# Fitting a minibinder to a strand and helix of a SpoIIAA-like protein

An exposed strand offers backbone hydrogen bonds, while a neighbouring helix with both greasy and polar side chains calls for a mixed surface to cover it. This site on a SpoIIAA-like protein from Flavobacteriaceae posed both problems to a 64-residue minibinder. All structures here were modelled, and the effects on binding are estimates that no experiment has tested.

Target sequence: MNIIDSPVNSKIIATYTISIGKIYIFDCYVVAEYNEGLHLSFDDYEDVINIIDMHFANRKFGYIANRVNSYSFLLTDAHKYHKALPNLHVYAVVYYSTLARQNVDLENRFFQFNRESFSELSSAIEWVKMAMSKIKETQC

Starting binder: NPKLRLFKMPDPLVVEFGKGDDAYEYAEAKKEEFQEILEDKGYDVDIEIEEDDDGQIVLVITER

Here is the predicted structure of the unmutated complex.
């Protein structure tokens, strides 16, 4: 399910259309929906990193990769994401096929983030909101 | 200038904030915040607030 078709559509604070897809800003998390068939490297995330810094600065935030489209990224870039996103508190991935789930399991070997995968967007949103609500400085 | 541009933004950033006076006021406040943050990261940007034909409040962020 795309985020705009979800019950939380009315809670979107800001929407960006960038070269690799769409970024949806919420009060304490972001949802990313990237385009079909991309092969991304860290450099392709420049706008995403800047958008996050613009809206969250030094505050903790949650990140949801809503993979309604299939894309890949260079897994050996993982250390670059850790350096660029020190305030990423929880990382949810929503998959929509068995193959997509297997790719997420492989990705988990490269990341040090608190990362979970979900078969439904609503489950990922619930998990991120719960995890963010436990941070005394953040109000979801 | 002690803050150097890290690399050029490839295309304008366009952000939609919704409709109405509350969205406009939020976008105006964000325009100033975004200018400061992007300049601190080394970007030299112009930020314009616009309202489209449907009343959608938009910021357009362009690197000079």
């Amino acid at each position: 399910m795309n985020i705009i078709d979800s019950p939380v559509n009315s809670k979107i604070i800001a929407t960006y259309t960038i070269s690799i897809g769409k970024i949806y800003i919420f009060d304490c998390y972001v949802v990313a929906e990237y385009n079909e068939g991309l092969h991304l490297s860290f450099d392709d995330y420049e706008d995403v990193i800047n958008i996050i810094d613009m809206h969250f600065a030094n505050r903790k935030f949650g990140y949801i990769a809503n993979r309604v489209n299939s894309y890949s990224f260079l897994l050996t870039d993982a250390h670059k994401y850790h350096k660029a996103l020190p305030n990423l508190h929880v990382y949810a991935v929503v998959y929509y096929s068995t193959l997509a789930r297997q790719n997420v399991d492989l990705e988990n070997r490269f990341f040090q983030f608190n990362r979970e995968s979900f078969s439904e967007l609503s489950s990922a949103i619930e998990w991120v909101k719960m995890a963010m609500s436990k941070i005394k400085e953040t109000q979801c | 200038n002690p803050k150097l541009r890290l690399f050029k933004m490839p295309d304008p950033l366009v952000v939609e904030f919704g409709k109405g006076d509350d969205a406009y006021e939020y976008a105006e406040a964000k325009k100033e915040e975004f200018q400061e943050i992007l300049e601190d990261k080394g970007y030299d940007v112009d930020i314009e607030i616009e309202e489209d034909d449907d009343g959608q409040i938009v910021l357009v962020i362009t690197e000079r």

In the starting model, the binder's first strand ran beside target residues A14 to Y16, and its first helix met target I13, D53, M54 and H55. Each mutant was made from, and compared with, the best design at that point, called the parent.

## The paired strands

The first mutant carried E16R and I37V. Predicted affinity for the target worsened greatly. Binder E16 had made a backbone hydrogen bond with target T15, and binder I37 had rested on target M54. The mutant could not be placed reliably, so its contacts were unknown and neither replacement could be singled out.

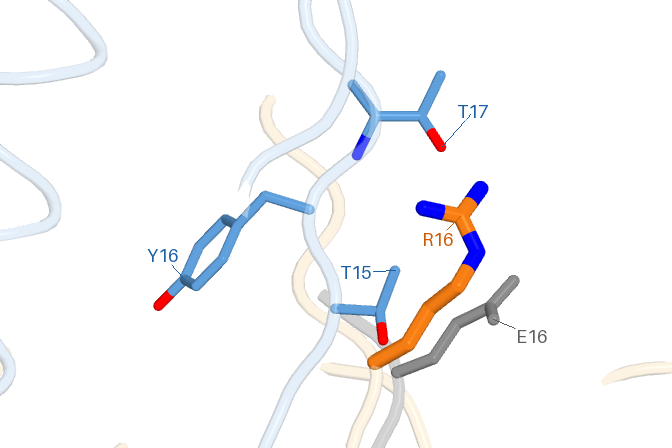
E16R overlaid on the parent's pose near target T15, Y16 and T17, with the old side chain gray, the new one orange and target residues blue. These views use one predicted model apiece and draw its polar contacts as dashes; only those that persist from model to model count as bonds in the text.

Next, F17L and K19Y were examined. Modelled binding was enhanced. On the binder's first strand, leucine packed against target A14 as phenylalanine had, while loop position 19 made no lasting contact with either side chain. Leucine may have fitted more comfortably beside the target strand, although its effect could not be separated from that of K19Y. This mutant became the parent.

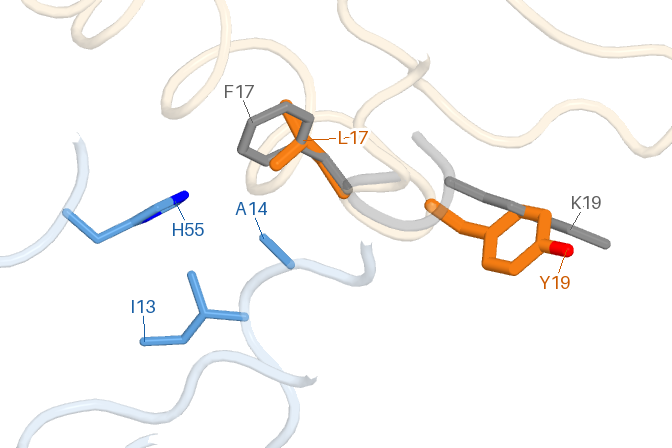
F17L and K19Y, with target I13, A14 and H55.

## The loops facing the acidic patch

The K8Q and E16F mutant was predicted to bind far worse. In the parent, loop residue K8 had hydrogen-bonded to the backbone of target D43, and E16 had both paired with and packed against target T15. No dependable pose emerged for the mutant. Removing a positive charge near acidic target residues could have hurt, as could putting a bulky ring on the pairing strand.

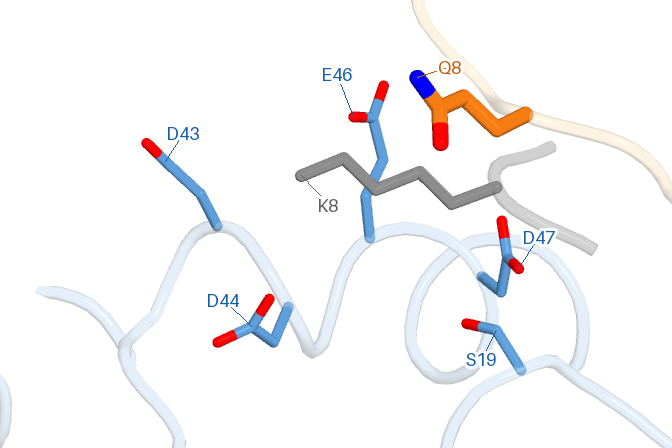
K8Q, with target S19, D43, D44, E46 and D47.

K8E came with Y43V. Computed affinity fell steeply. Binder position 8 exchanged its bond to target D43 for a backbone hydrogen bond with target E46, which brought two negative charges close together. Binder Y43 had hydrogen-bonded to target E46 and N50 and packed on N50, whereas the short, nonpolar valine held no contact. Binder K41 also lost its hold on N50. Both repulsion and the broken polar network plausibly contributed, and the parent was kept.

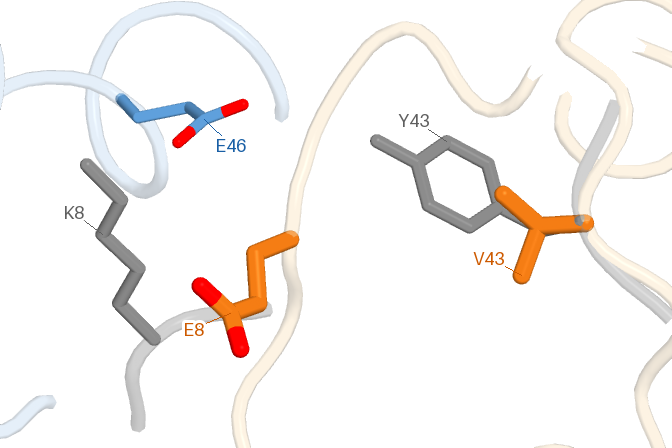
K8E and Y43V near target E46, with the parent overlaid on the mutant's pose.

## The binder's helix and the strand beside it

Y26S and I61V were examined together. Predicted binding was greatly diminished. Binder Y26, on the first helix, had lain against target I13 and hydrogen-bonded to H55, while I61, on the binder's third strand, only grazed target M54. The mutant had no trustworthy pose. Serine keeps a hydroxyl but lacks the ring's reach and surface, which made Y26S the likelier cause, though an unproven one.

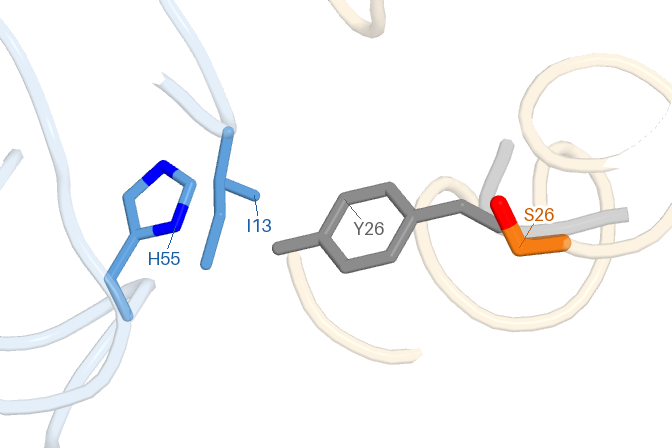
Y26S overlaid on the parent's pose, with target I13 and H55.

The D11K and E25A mutant was expected to bind better, and it became the parent. Neither binder position, 11 in a loop or 25 in the helix, touched the target consistently before or after, so direct contacts did not explain the gain. Both replacements made the binder less negative, which may have suited a site bearing several acidic residues.

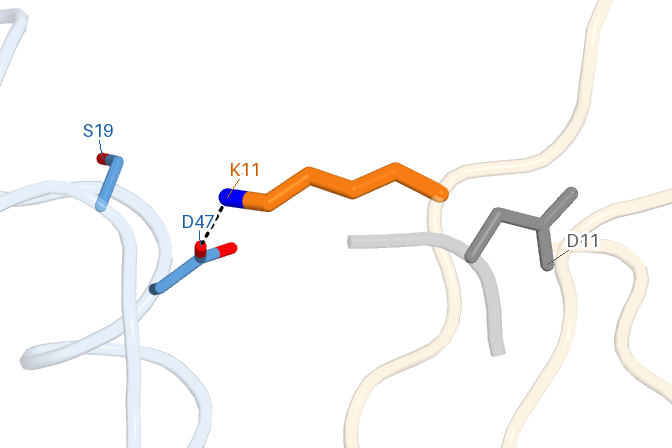
D11K, with target S19 and D47.

E16T was paired with Y26W. Modelled affinity worsened sharply. Binder T16 kept the backbone bond to target T15 but lost the packing that glutamate had supplied. At binder position 26, tryptophan retained the contact with target I13 and also packed against H55. The larger ring either fitted poorly or failed to offset a loss at position 16.

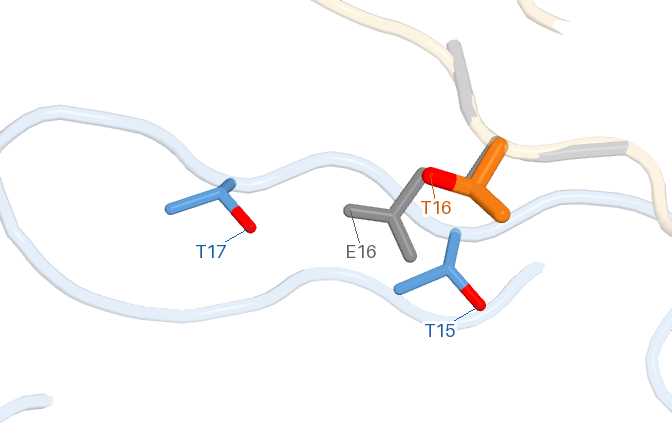
E16T, with target T15 and T17.

Here L13F and L38I were tested. Binding was predicted to be much weaker. Binder L13, on the first strand, had nestled against target Y16 and I51, and binder L38, on the helix, against target M54. The mutant found no convincing placement. Since both replacements remained hydrophobic, shape was the probable difficulty: phenylalanine adds bulk, and isoleucine branches closer to the backbone.

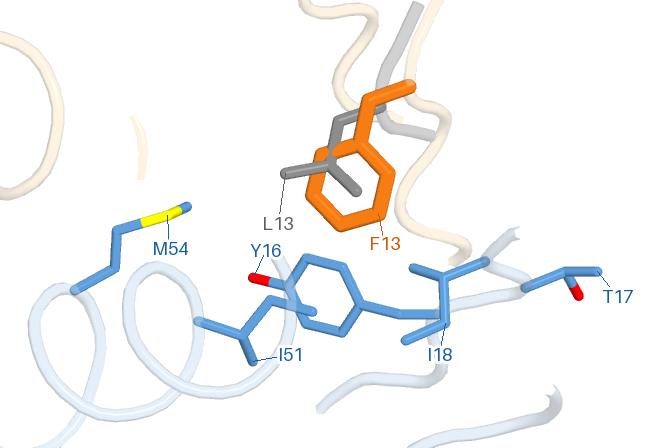
L13F overlaid on the parent's pose, with target Y16, T17, I18, I51 and M54.

The E16L and F34Y mutant bound far worse in the prediction. The parent had used E16 against target T15 and the helix residue F34 against target M54 and H55, but the mutant's pose was too uncertain to read. Burying a new hydroxyl can be costly, although the loss of glutamate was an equally possible cause.

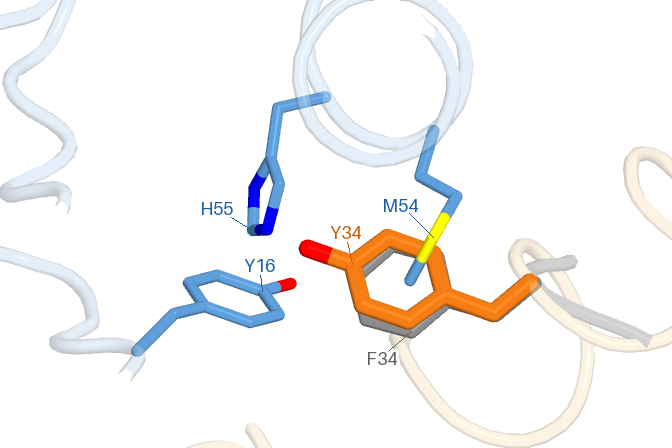
F34Y overlaid on the parent's pose, with target Y16, M54 and H55.

V15A arrived with K31Q. Predicted affinity improved, and both were carried forward. Alanine on the binder's strand still touched target Y16, while helix position 31 had no stable contact in either form. Elsewhere, binder I61 gained packing on target M54, and binder K41 lost its packing on N50. The smaller side chain at 15 may have let the surfaces settle differently, but it was not tested alone.

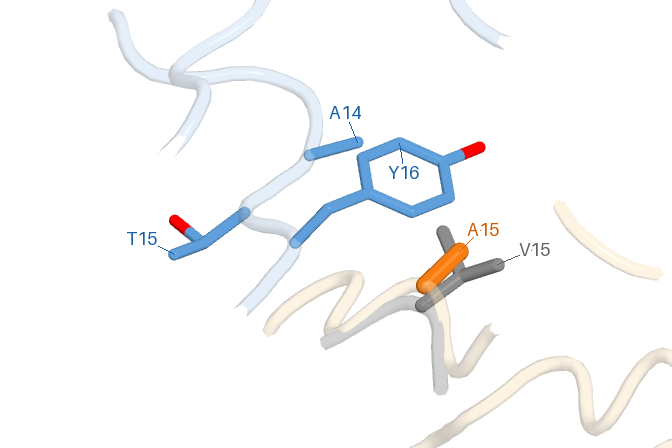
V15A, with target A14, T15 and Y16.

## Around target M54 and T15

I37T and I47V were then examined. Computed binding was essentially unaffected, so the parent stayed. Binder T37 packed against target D53 and M54 just as isoleucine had, and position 47, on the binder's second strand, made no persistent contact either way. Threonine shares isoleucine's branching, which seemed sufficient at this partly polar spot.

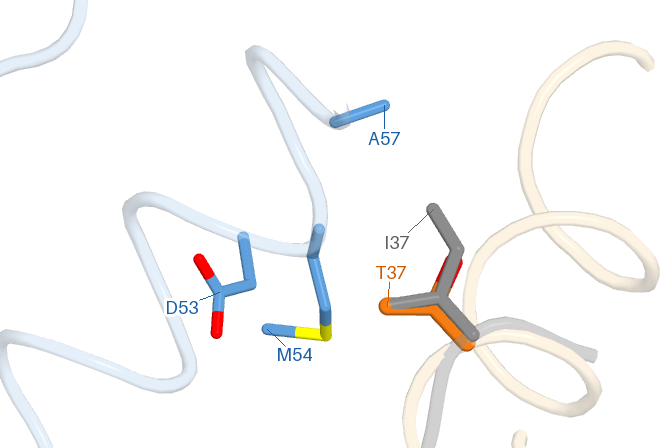
I37T, with target D53, M54 and A57.

The A15V and E16F mutant was predicted to bind much worse. The restored valine still met target Y16, and binder F16 kept the backbone bond to T15 but no longer packed on it. Binder K41 regained packing on target N50, while L38 lost N50 and I61 lost M54. The shifts at K41 and I61 reversed those seen with V15A and K31Q, suggesting that position 15 influenced how the binder sat. E16F could nevertheless have caused much of the decline.

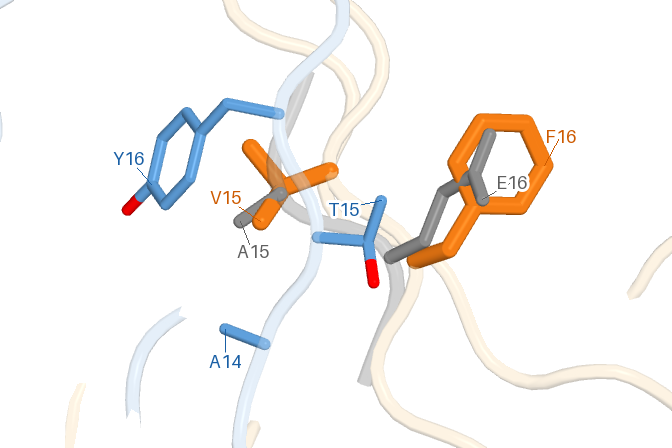
E16F and A15V, with target A14, T15 and Y16.

## The outlying positions and the target's helix

L4D was combined with D52N. Expected affinity was about the same, and neither was kept. Binder positions 4, in a loop, and 52, on the second strand, had no regular contact with the target before or after, consistent with the neutral result.

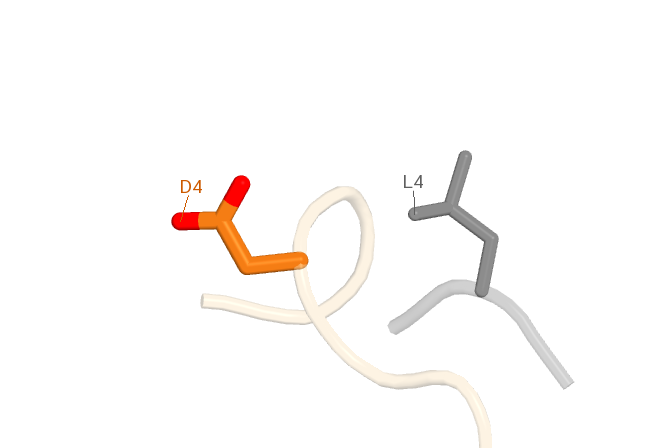
L4D, with the parent overlaid on the mutant's pose and no target residue near enough to draw.

Here E16A and F34Y were examined. Modelled binding was severely diminished. Binder A16 preserved both the backbone bond and the packing with target T15. Binder Y34 still covered target M54 and H55 and formed a hydrogen bond to H55, but binder Y26 lost its own bond to that histidine. The two tyrosines may have competed for one partner. Alternatively, glutamate at 16 may have mattered in a way the contacts did not reveal.

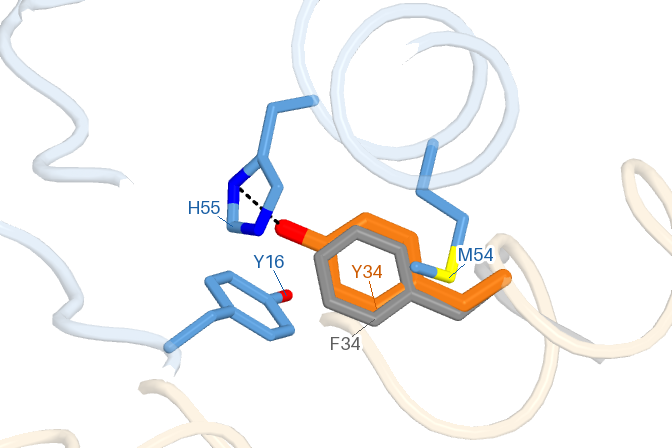
F34Y, with target Y16, M54 and H55.

The P2S and I37T mutant was predicted to bind about as well as the parent. Binder loop position 2 held no target contact with either residue, and T37 maintained the packing on target D53 and M54. A salt bridge appeared between binder R5 and target E46 without evident benefit, and the parent was retained.

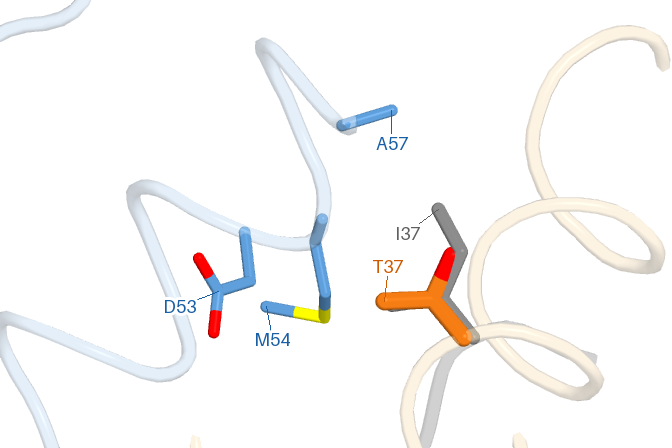
I37T, with target D53, M54 and A57.

F7K accompanied I37T. Computed affinity held roughly level, leaving the parent in place. Binder loop position 7 engaged the target with neither side chain, and T37 again lay against target D53 and M54. Extra positive charge therefore did not seem to help at every position.

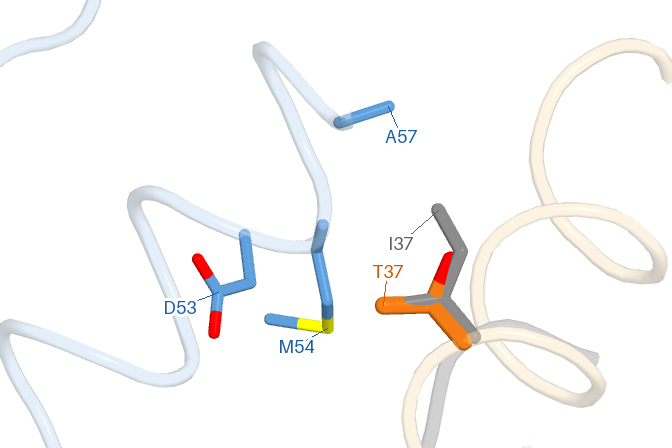
I37T beside target D53, M54 and A57.

P10S was examined with I37T. Predicted binding was little changed, and the pair was not adopted. Binder loop position 10 remained without a steady partner, while T37 kept the contacts with target D53 and M54. This repeated tolerance of a smaller branched residue hinted that E16R, more than I37V, had harmed the first mutant, although the parent then was different.

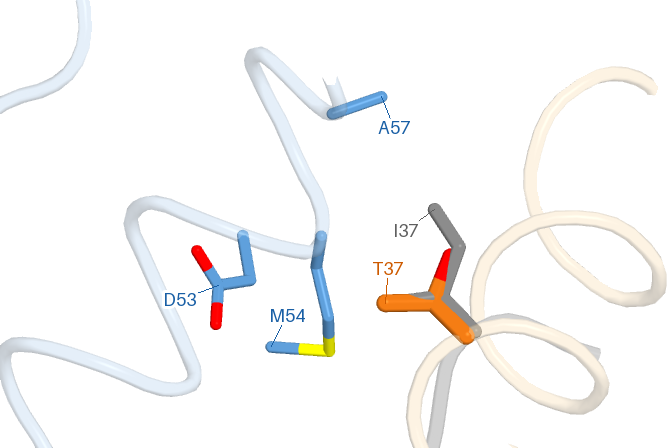
I37T near target D53, M54 and A57.

## The interface as a whole

The best design carried D11K, V15A, F17L, K19Y, E25A and K31Q. It was predicted to bind far better than the starting binder, and its interface was modelled with confidence.

Final binder: NPKLRLFKMPKPLVAELGYGDDAYAYAEAKQEEFQEILEDKGYDVDIEIEEDDDGQIVLVITER

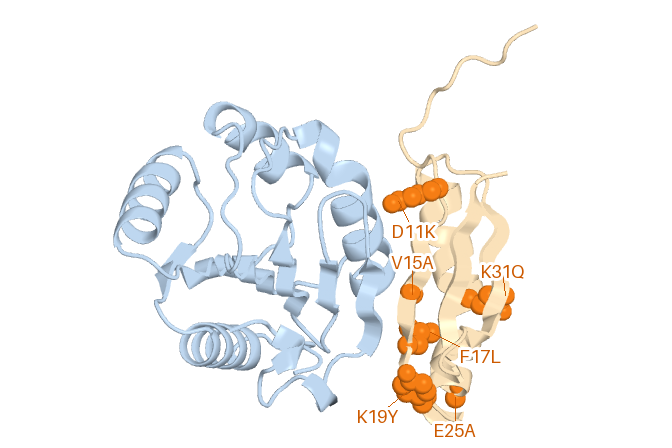
The final complex, with the target pale blue, the binder pale orange and the side chains that differ from the start as orange spheres.

Along the target's strand, the predictions favored backbone pairing with T15, flanked by modest aliphatic side chains: binder A15 against target Y16 and L17 against A14, with L13 reaching target D47 and I51. Glutamate was the safest choice at binder position 16. Every mutant that replaced it fared far worse, though each carried a second replacement.

Around the target's helix, the favored design gathered hydrophobic F34, L38 and I61 on target M54, with either isoleucine or threonine at position 37. Binder Y26 spanned target I13 and H55 with its ring and hydroxyl. On the polar side, binder K41 made a salt bridge with target D53 and a hydrogen bond to N50, and Y43 bonded to target E46 and N50.

With the caution that all replacements came in pairs, the predictions argued against placing an acid near target E46, shortening the tyrosines at binder positions 26 and 43, enlarging 13 or 26, moving the branch at 38, or adding a hydroxyl at 34.